# Reading a minibinder interface, mutant by mutant

The target was an SMI1/KNR4 family protein from Pseudomonadota.

Target sequence: MAKFELYAAEQLPQGFEFPAEIKDFAATGKHPDLGPWWFIDANSRAGKLAYSARQHDGRNLIPFAKVDDGRGDVACFDGDDLSGDPKVLMLVLDDSGRSYSFTNFSQWKAAALKDAAN

Starting binder sequence: SSPAERTVRYLIRELDELAAEARRGGREAAREYSEVLDMVRFLLRKQGKEAARRLEEHVEEIRRQ

Structure prediction before any mutation:
């Protein structure tokens, strides 16, 4: 499985902590098959562009995954959530007007696993 | 050229490189092309109608290849 990198400390809000589970996924490259969702490597073309795209939203977003099923949504941590188990807020790249969120990484992952089961 | 024009040229070049890799059978490149395109569309729409139009013309050229 492919390792990926998360955004570096200088790209993050002061005091922000990634959840331990995604840090482990990034460091080891071992994670469940999440179907159309894939983790963003911060050093990739997609990771650099996601960082740029999030700057046009107005919320303090930290991208970590993107779906490739035609929706194009980007899962982001809420950078204003300093609990170490931040909310997940969706950056919707199209003009659909959709808006949705998850309580934390585990809840997002559960939803991604449901997509993968099909 | 302006900063906006340099940004458009850079993003289109990235798409061309991914498309070429995908044609050579790169499964990861094919997936990344689609995901990068979503983000490039978002970014270029923020720059204006001409940038968005130029992007869509270029995407069509890639598809015809």
């Amino acid at each position: 499985m492919a390792k990926f990198e998360l955004y570096a400390a200088e790209q993050l809000p002061q005091g922000f902590e990634f959840p331990a589970e995604i840090k482990d996924f990034a460091a080891t490259g071992k994670h469940p098959d999440l179907g159309p969702w894939w983790f963003i490597d911060a050093n990739s073309r997609a990771g650099k562009l996601a960082y740029s795209a999030r700057q046009h939203d107005g919320r303090n977003l930290i991208p970590f995954a993107k779906v490739d099923d035609g929706r194009g949504d980007v899962a982001c941590f809420d950078g204003d959530d300093l609990s170490g188990d931040p909310k997940v807020l969706m950056l919707v790249l199209d003009d659909s007007g959709r808006s949705y969120s998850f309580t934390n990484f585990s809840q997002w992952k559960a939803a991604a696993l449901k997509d993968a089961a099909n | 050229s302006s900063p906006a024009e340099r940004t458009v040229r850079y993003l289109i070049r990235e798409l061309d490189e991914l498309a070429a890799e995908a044609r050579r059978g790169g499964r990861e490149a094919a997936r990344e092309y689609s995901e990068v395109l979503d983000m490039v569309r978002f970014l270029l729409r923020k720059q204006g109608k001409e940038a968005a139009r130029r992007l869509e013309e270029h995407v069509e050229e890639i598809r015809r290849q």

Nothing was measured in the laboratory: all structures and effects on binding were predicted by a model.

## The middle of helix 2

The first mutant, E35F/M39L, altered the binder's second helix. E35 had formed a salt bridge with target K66 and touched W38 and the like-charged D68, while M39 had rested against target A46, L49, A50 and K66. Predicted binding was improved, and this mutant became the parent, the design on which further mutations were made.

F35 reached target W38, I40, A46, K66 and V74, and L39 met target L49, A50 and L93. Binder E32 also gained a hydrogen bond to the backbone of target A46. Removing an acid from a partly nonpolar site beside D68 may have outweighed the lost salt bridge, although the two mutations were not tested separately.

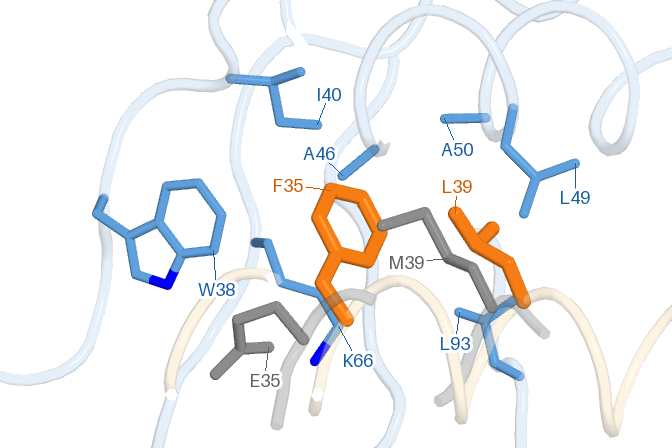
E35F/M39L, with old side chains in gray, new ones in orange and target residues, including W38, L49, K66 and L93, in blue. The close-ups each come from a single predicted structure, whose polar contacts are dashed; the text goes by what most predictions agree on, which may be fewer bonds.

L18W/F35W/F42Y/R45Y placed large aromatic residues on two helices. Binder L18 had touched target R45, F35 had occupied the site by target W38, and F42 had contacted target A53, H56, L91 and L93. The binder's own R45 had hydrogen-bonded to the backbone of target L93. The combination was predicted to be very damaging and was dropped. The model could not place this binder reliably, so crowding by the larger rings was only a possible explanation.

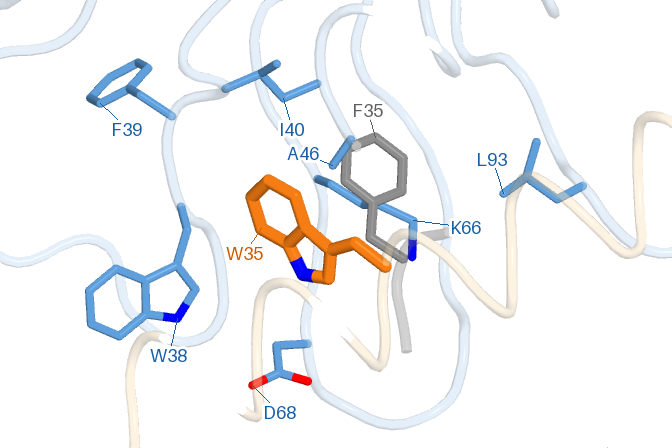
The F35W mutation, shown with target residues including W38, A46, K66 and D68.

## Helix 2 near target H56

L43K/K46S replaced a leucine lying against target L49, A53 and H56, and a lysine that only grazed H56. Predicted binding was essentially unchanged, and the parent was kept. K43 made no lasting contact, S46 still just brushed target H56, and binder F42 lost touch with target A53. These two positions probably lay at the rim of the interface, where polar side chains can turn toward water.

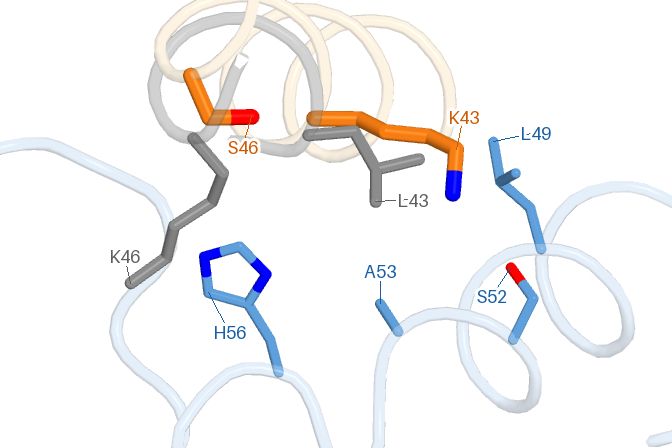
L43K/K46S beside target L49, S52, A53 and H56.

R31Y/F42I/L43F/R45Y spanned much of helix 2. R31 had touched target W38 and D68, F42 and L43 had shared target A53 and H56, and binder R45 had bonded to the target's L93 backbone. This mutant greatly underperformed the parent in silico, and no dependable binding arrangement emerged. It shared R45Y and the loss of F42 with the earlier aromatic mutant, which cast suspicion on those positions without isolating either.

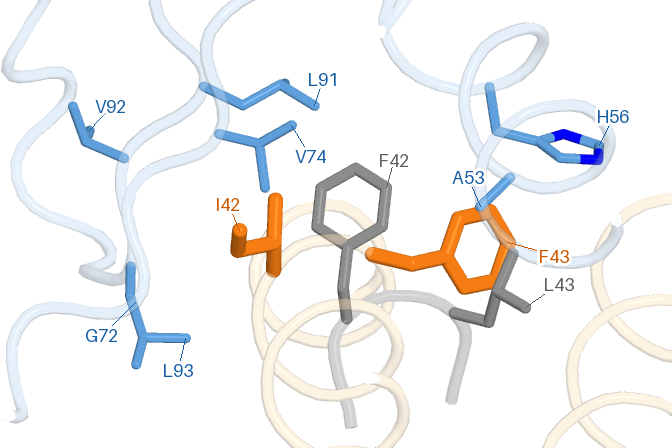
The F42I and L43F mutations, with target residues including A53, H56, L91 and L93.

## The surface around target W38 and K66

R31V, alone, shortened the side chain that had lain across target W38 and D68. It was predicted to be helpful and was carried forward. V31 kept the contact with target W38, and binder R27 joined it there, while F35 traded target I40 and V74 for V67 and D68. A nonpolar side chain may have suited the tryptophan ring better than a flexible, charged one.

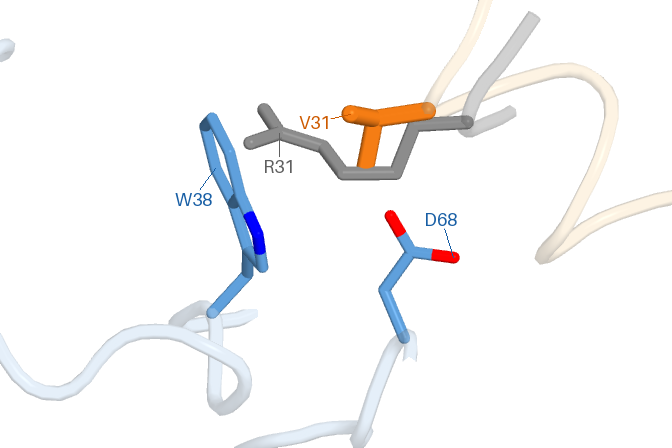
R31V next to target W38 and D68.

F35D put a short acid in place of the ring that had contacted target W38, A46, K66, V67 and D68. The mutant was predicted to bind more weakly and was set aside. D35 formed a salt bridge with target K66 but reached none of the ring's other partners. The charge pair apparently could not repay the lost nonpolar contact, in agreement with the first mutant.

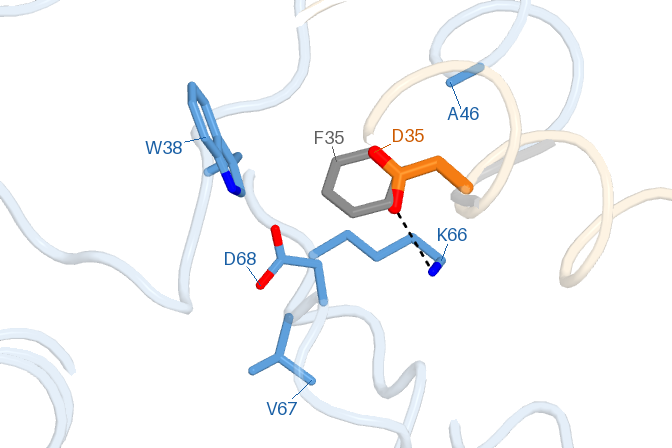
F35D among target W38, A46, K66, V67 and D68.

In V31S/E32L, serine replaced the valine on target W38, and leucine replaced a glutamate hydrogen-bonded to the backbone of target R45 and A46. Predicted binding was sharply reduced, so neither mutation was kept. S31 hydrogen-bonded to target D68 and L32 touched target A46, but binder positions 27 and 31 both left W38. A carboxylate can accept hydrogen bonds from exposed backbone NH groups at the start of a helix, which leucine cannot do. That loss, the uncovering of W38, or both could have been responsible.

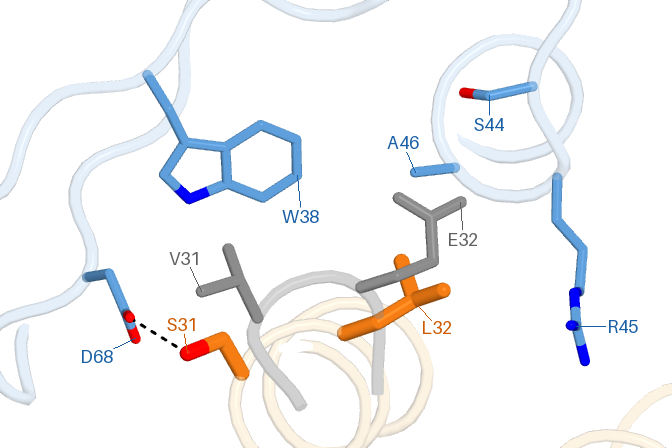
V31S/E32L with target W38, S44, R45, A46 and D68.

## Between the target helix and L93

L39K introduced a charge where leucine had nestled among target A46, L49, A50 and L93. This single mutation was predicted to be severely harmful, and L39 stayed. The model gave no trustworthy complex. Since all of the leucine's partners were nonpolar, the likely cost was stripping water from a charged group with nothing to compensate it.

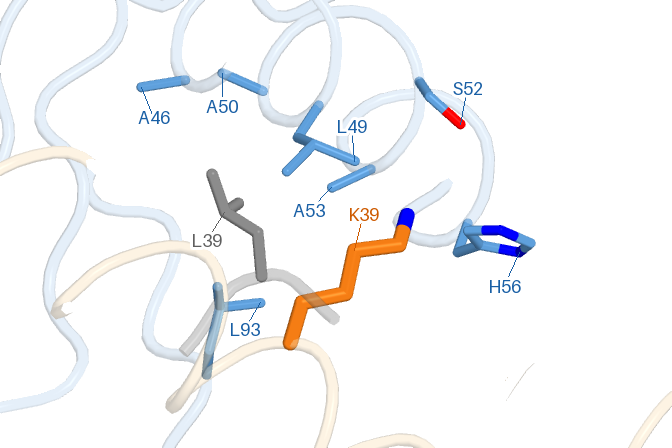
L39K amid target residues including A46, L49, A50 and L93.

F35Q/F42D exchanged two rings for polar side chains. F35 had covered the site by target W38 and K66, and F42 had touched target A53, H56 and L93. In silico, the mutant underperformed the parent by a wide margin, and its position on the target was uncertain. It had probably given up too much nonpolar surface, though the share of each mutation was unknown.

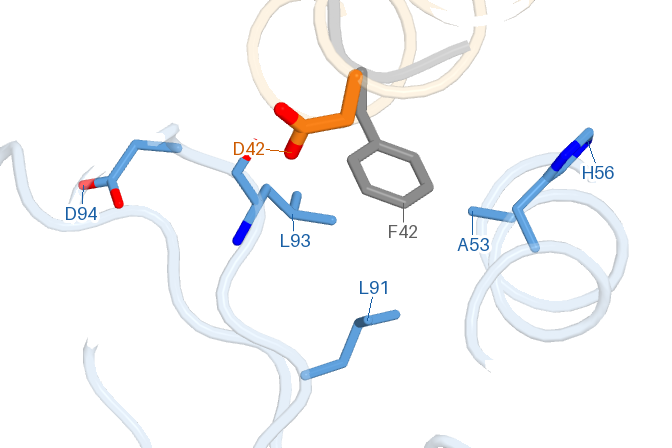
F42D, with the mutant laid onto the parent's pose, near target A53, H56, L91, L93 and D94.

F42A/R45L removed the same ring from target A53, H56 and L93, together with the binder arginine that bonded to the L93 backbone. Much weaker binding was predicted, and the parent stood. A42 reached only target L93, and L45 had no persistent partner. Both replacements were nonpolar and favorable for a helix, suggesting that this region also needed reach, a hydrogen-bond donor, or both.

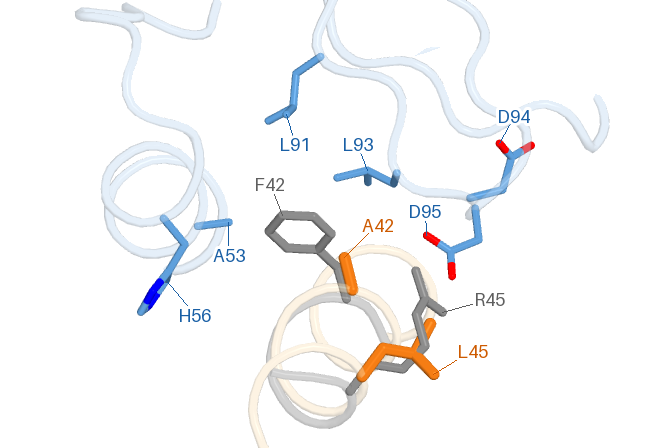
F42A/R45L facing target A53, H56, L91, L93, D94 and D95.

F35E/L39D placed acids where F35 had met target W38, K66 and D68, and where L39 had sat between the target helix and L93. The pair was predicted to be highly damaging and was discarded. No reliable bound structure was obtained. Still, the result matched F35D and L39K, and suggested that a charge of either sign was unwelcome at position 39.

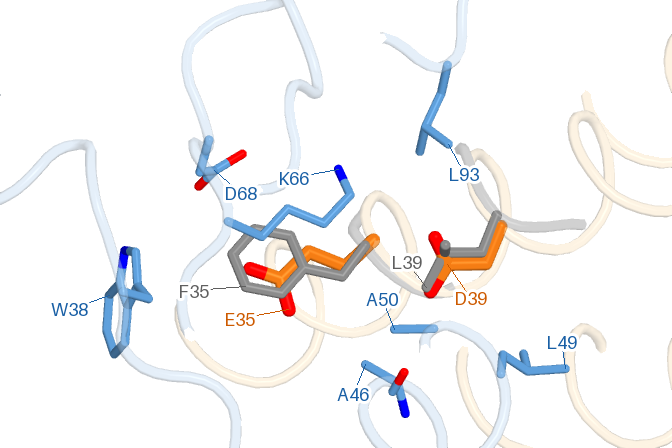
F35E/L39D laid onto the parent's pose, with target residues including W38, L49, K66, D68 and L93.

## Helix 1 away from the target

V8F enlarged a helix 1 residue that had made no lasting contact with the target. The mutant was predicted to bind more tightly and became the parent. F8 likewise stayed clear of the target, and binder R27 lost its contact with target W38, so the contacts did not explain the gain. An effect on the binder's own fold was one possibility.

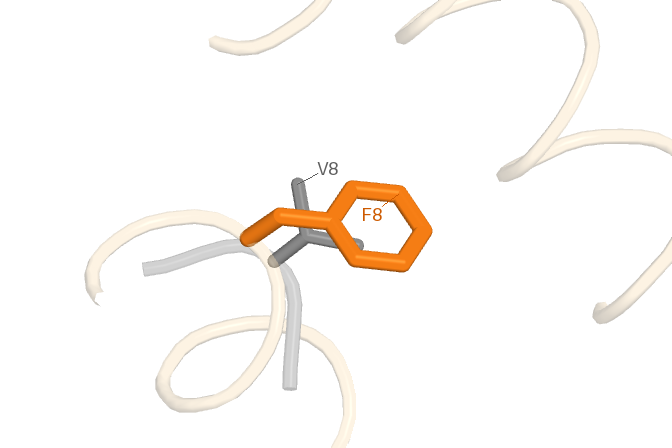
V8F on the binder, with no target residue near enough to be drawn.

## The flanks of the helix 2 face

E28L/F42V changed a glutamate that had leaned on target W38 and the phenylalanine spanning target A53, H56 and L93. Predicted binding was greatly reduced, and the parent was retained. L28 only skimmed W38, and V42 touched L93 alone. Binder D38 also lost close contact with target K66, and binder R45 lost its backbone hydrogen bond. Like alanine, valine seemed too short to reach the target helix from position 42, though E28L may have contributed.

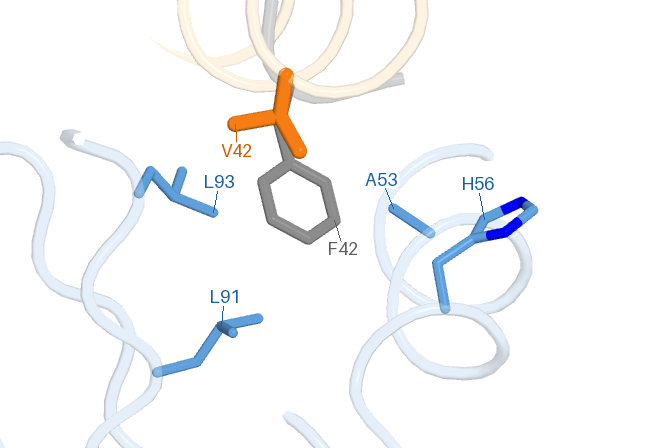
The F42V mutation with target A53, H56, L91 and L93.

V31L/E32V altered the valine touching target W38 and D68 and the glutamate bonded to the backbone of target R45 and A46. Together the mutations were predicted to be very harmful, and they were not adopted. L31 contacted only D68, while V32 had no stable partner. As with V31S/E32L, the backbone bonds and a W38 contact vanished together, so their contributions could not be separated.

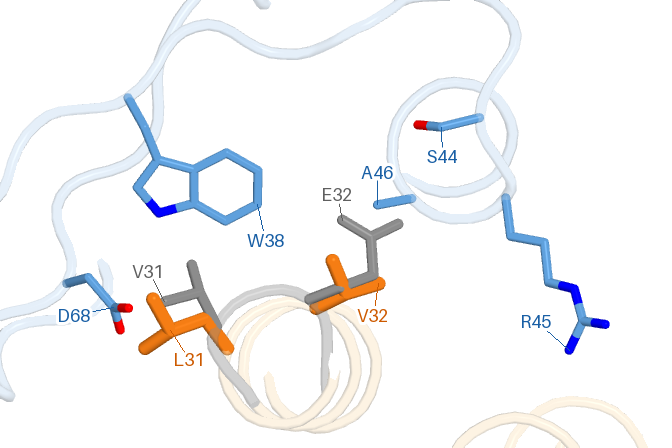
V31L/E32V alongside target W38, S44, R45, A46 and D68.

D38Q/R45H replaced the binder aspartate that paired with target K66 and the binder arginine that bonded to the target's L93 backbone. This mutant underperformed in silico, leaving the parent in place. Q38 made a hydrogen bond to K66 instead of a salt bridge, and H45 lost the backbone bond and scarcely reached target D95. The charge at 38, the long donor at 45, or both appeared useful.

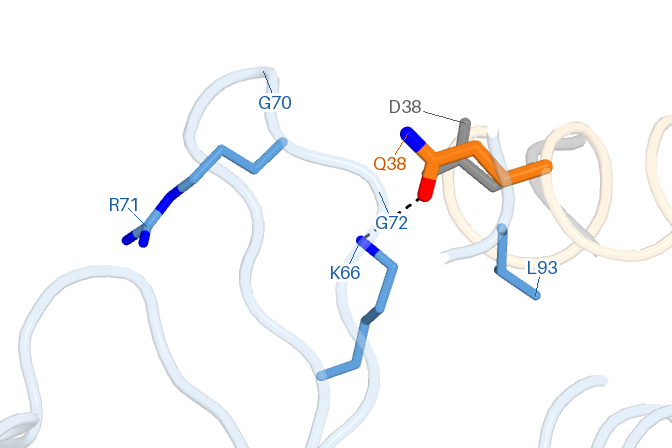
The D38Q mutation near target K66, G70, R71, G72 and L93.

## Around target K66, W38 and R45

F35M/K49P exchanged the ring on target W38, K66, V67 and D68 for methionine, and put proline in place of a helix 3 lysine that had no regular target partner. The pair was predicted to be advantageous and was carried forward.

M35 lay against target A46 and K66, P49 remained off the interface, and binder V31 lost contact with target D68. These contacts did not readily explain the improvement. Flexible methionine may have fitted the site comfortably, or proline may have stiffened the binder near the start of helix 3. Either way, position 35 did not have to be aromatic.

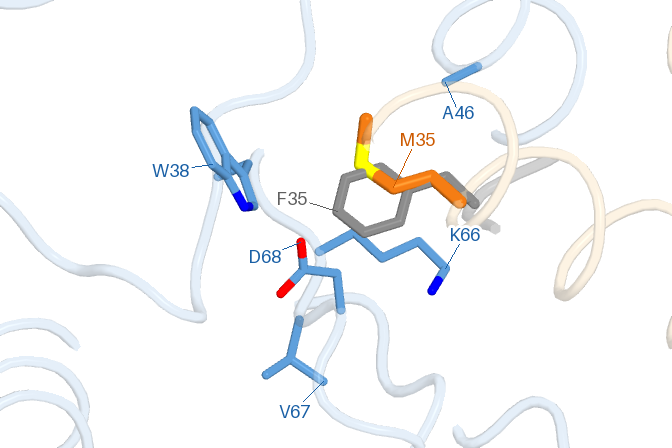
The F35M mutation among target W38, A46, K66, V67 and D68.

E14Q/E17Y/L18A/V31M mainly concerned helix 1. Binder E14 and E17 had formed salt bridges with target R45, L18 had touched that same arginine, and V31 had rested on target W38. The mutant outperformed the parent in silico and replaced it.

Q14 hydrogen-bonded to target R45, Y17 lay against it, and A18 hardly reached it, while the salt bridge from binder E21 disappeared. On helix 2, M31 touched target W38 and D68, S34 gained a hydrogen bond to D68, M35 reached W38, and L43 met target S52. Exposed salt bridges often contribute little, and an aromatic ring can pair well with arginine. The gain could equally have come from fuller coverage of W38.

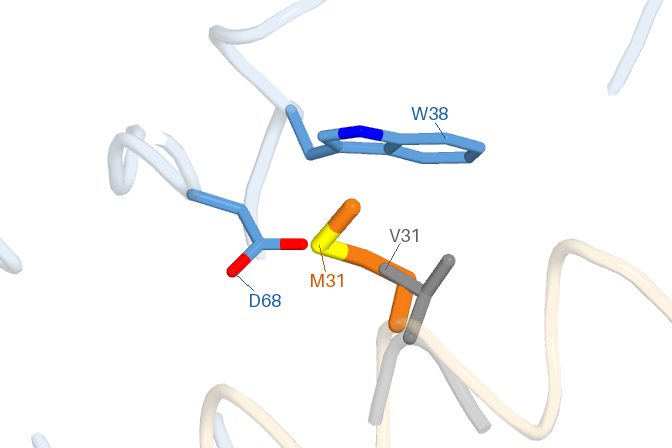
The V31M mutation beside target W38 and D68.

## The whole interface

This last mutant ranked highest in the series and was predicted to bind far more tightly than the starting design, with a confidently modelled interface. It carried V8F/E14Q/E17Y/L18A/R31M/E35M/M39L/K49P.

Final binder sequence: SSPAERTFRYLIRQLDYAAAEARRGGREAAMEYSMVLDLVRFLLRKQGPEAARRLEEHVEEIRRQ

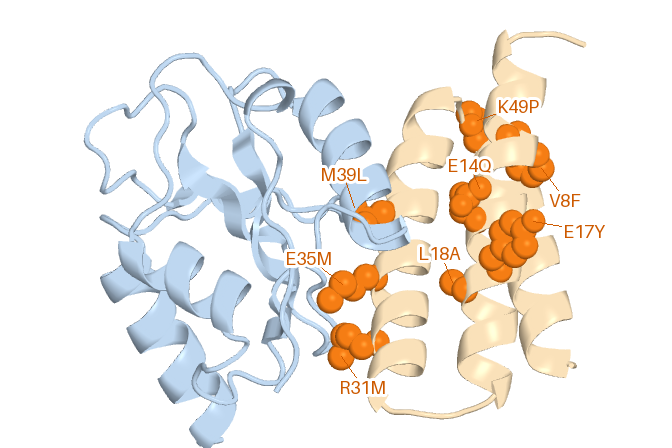
The whole final complex, with the target in pale blue, the binder in pale orange and the side chains that differ from the start as orange spheres.

The predictions favored a nonpolar stripe along binder helix 2: valine or methionine at 31 against target W38, methionine or phenylalanine at 35 between target W38 and K66, leucine at 39 among target A46, L49, A50 and L93, and phenylalanine at 42 spanning target A53, H56 and L93. Single mutations supported the roles of 31, 35 and 39, whereas 42 was only changed in combinations.

Around the stripe, they favored keeping binder E32 and R45 as hydrogen-bond partners for the target backbone, and binder D38 opposite target K66, again on the evidence of combined mutations. Target R45 did not require salt bridges, since the best design met it with Q14 and Y17. Binder positions 43 and 46 tolerated polar replacements.

The changes to avoid, according to the predictions, were an acid at 35, a charge at 39, and combinations that replaced F42 or removed the backbone hydrogen bonds made by binder E32 and R45.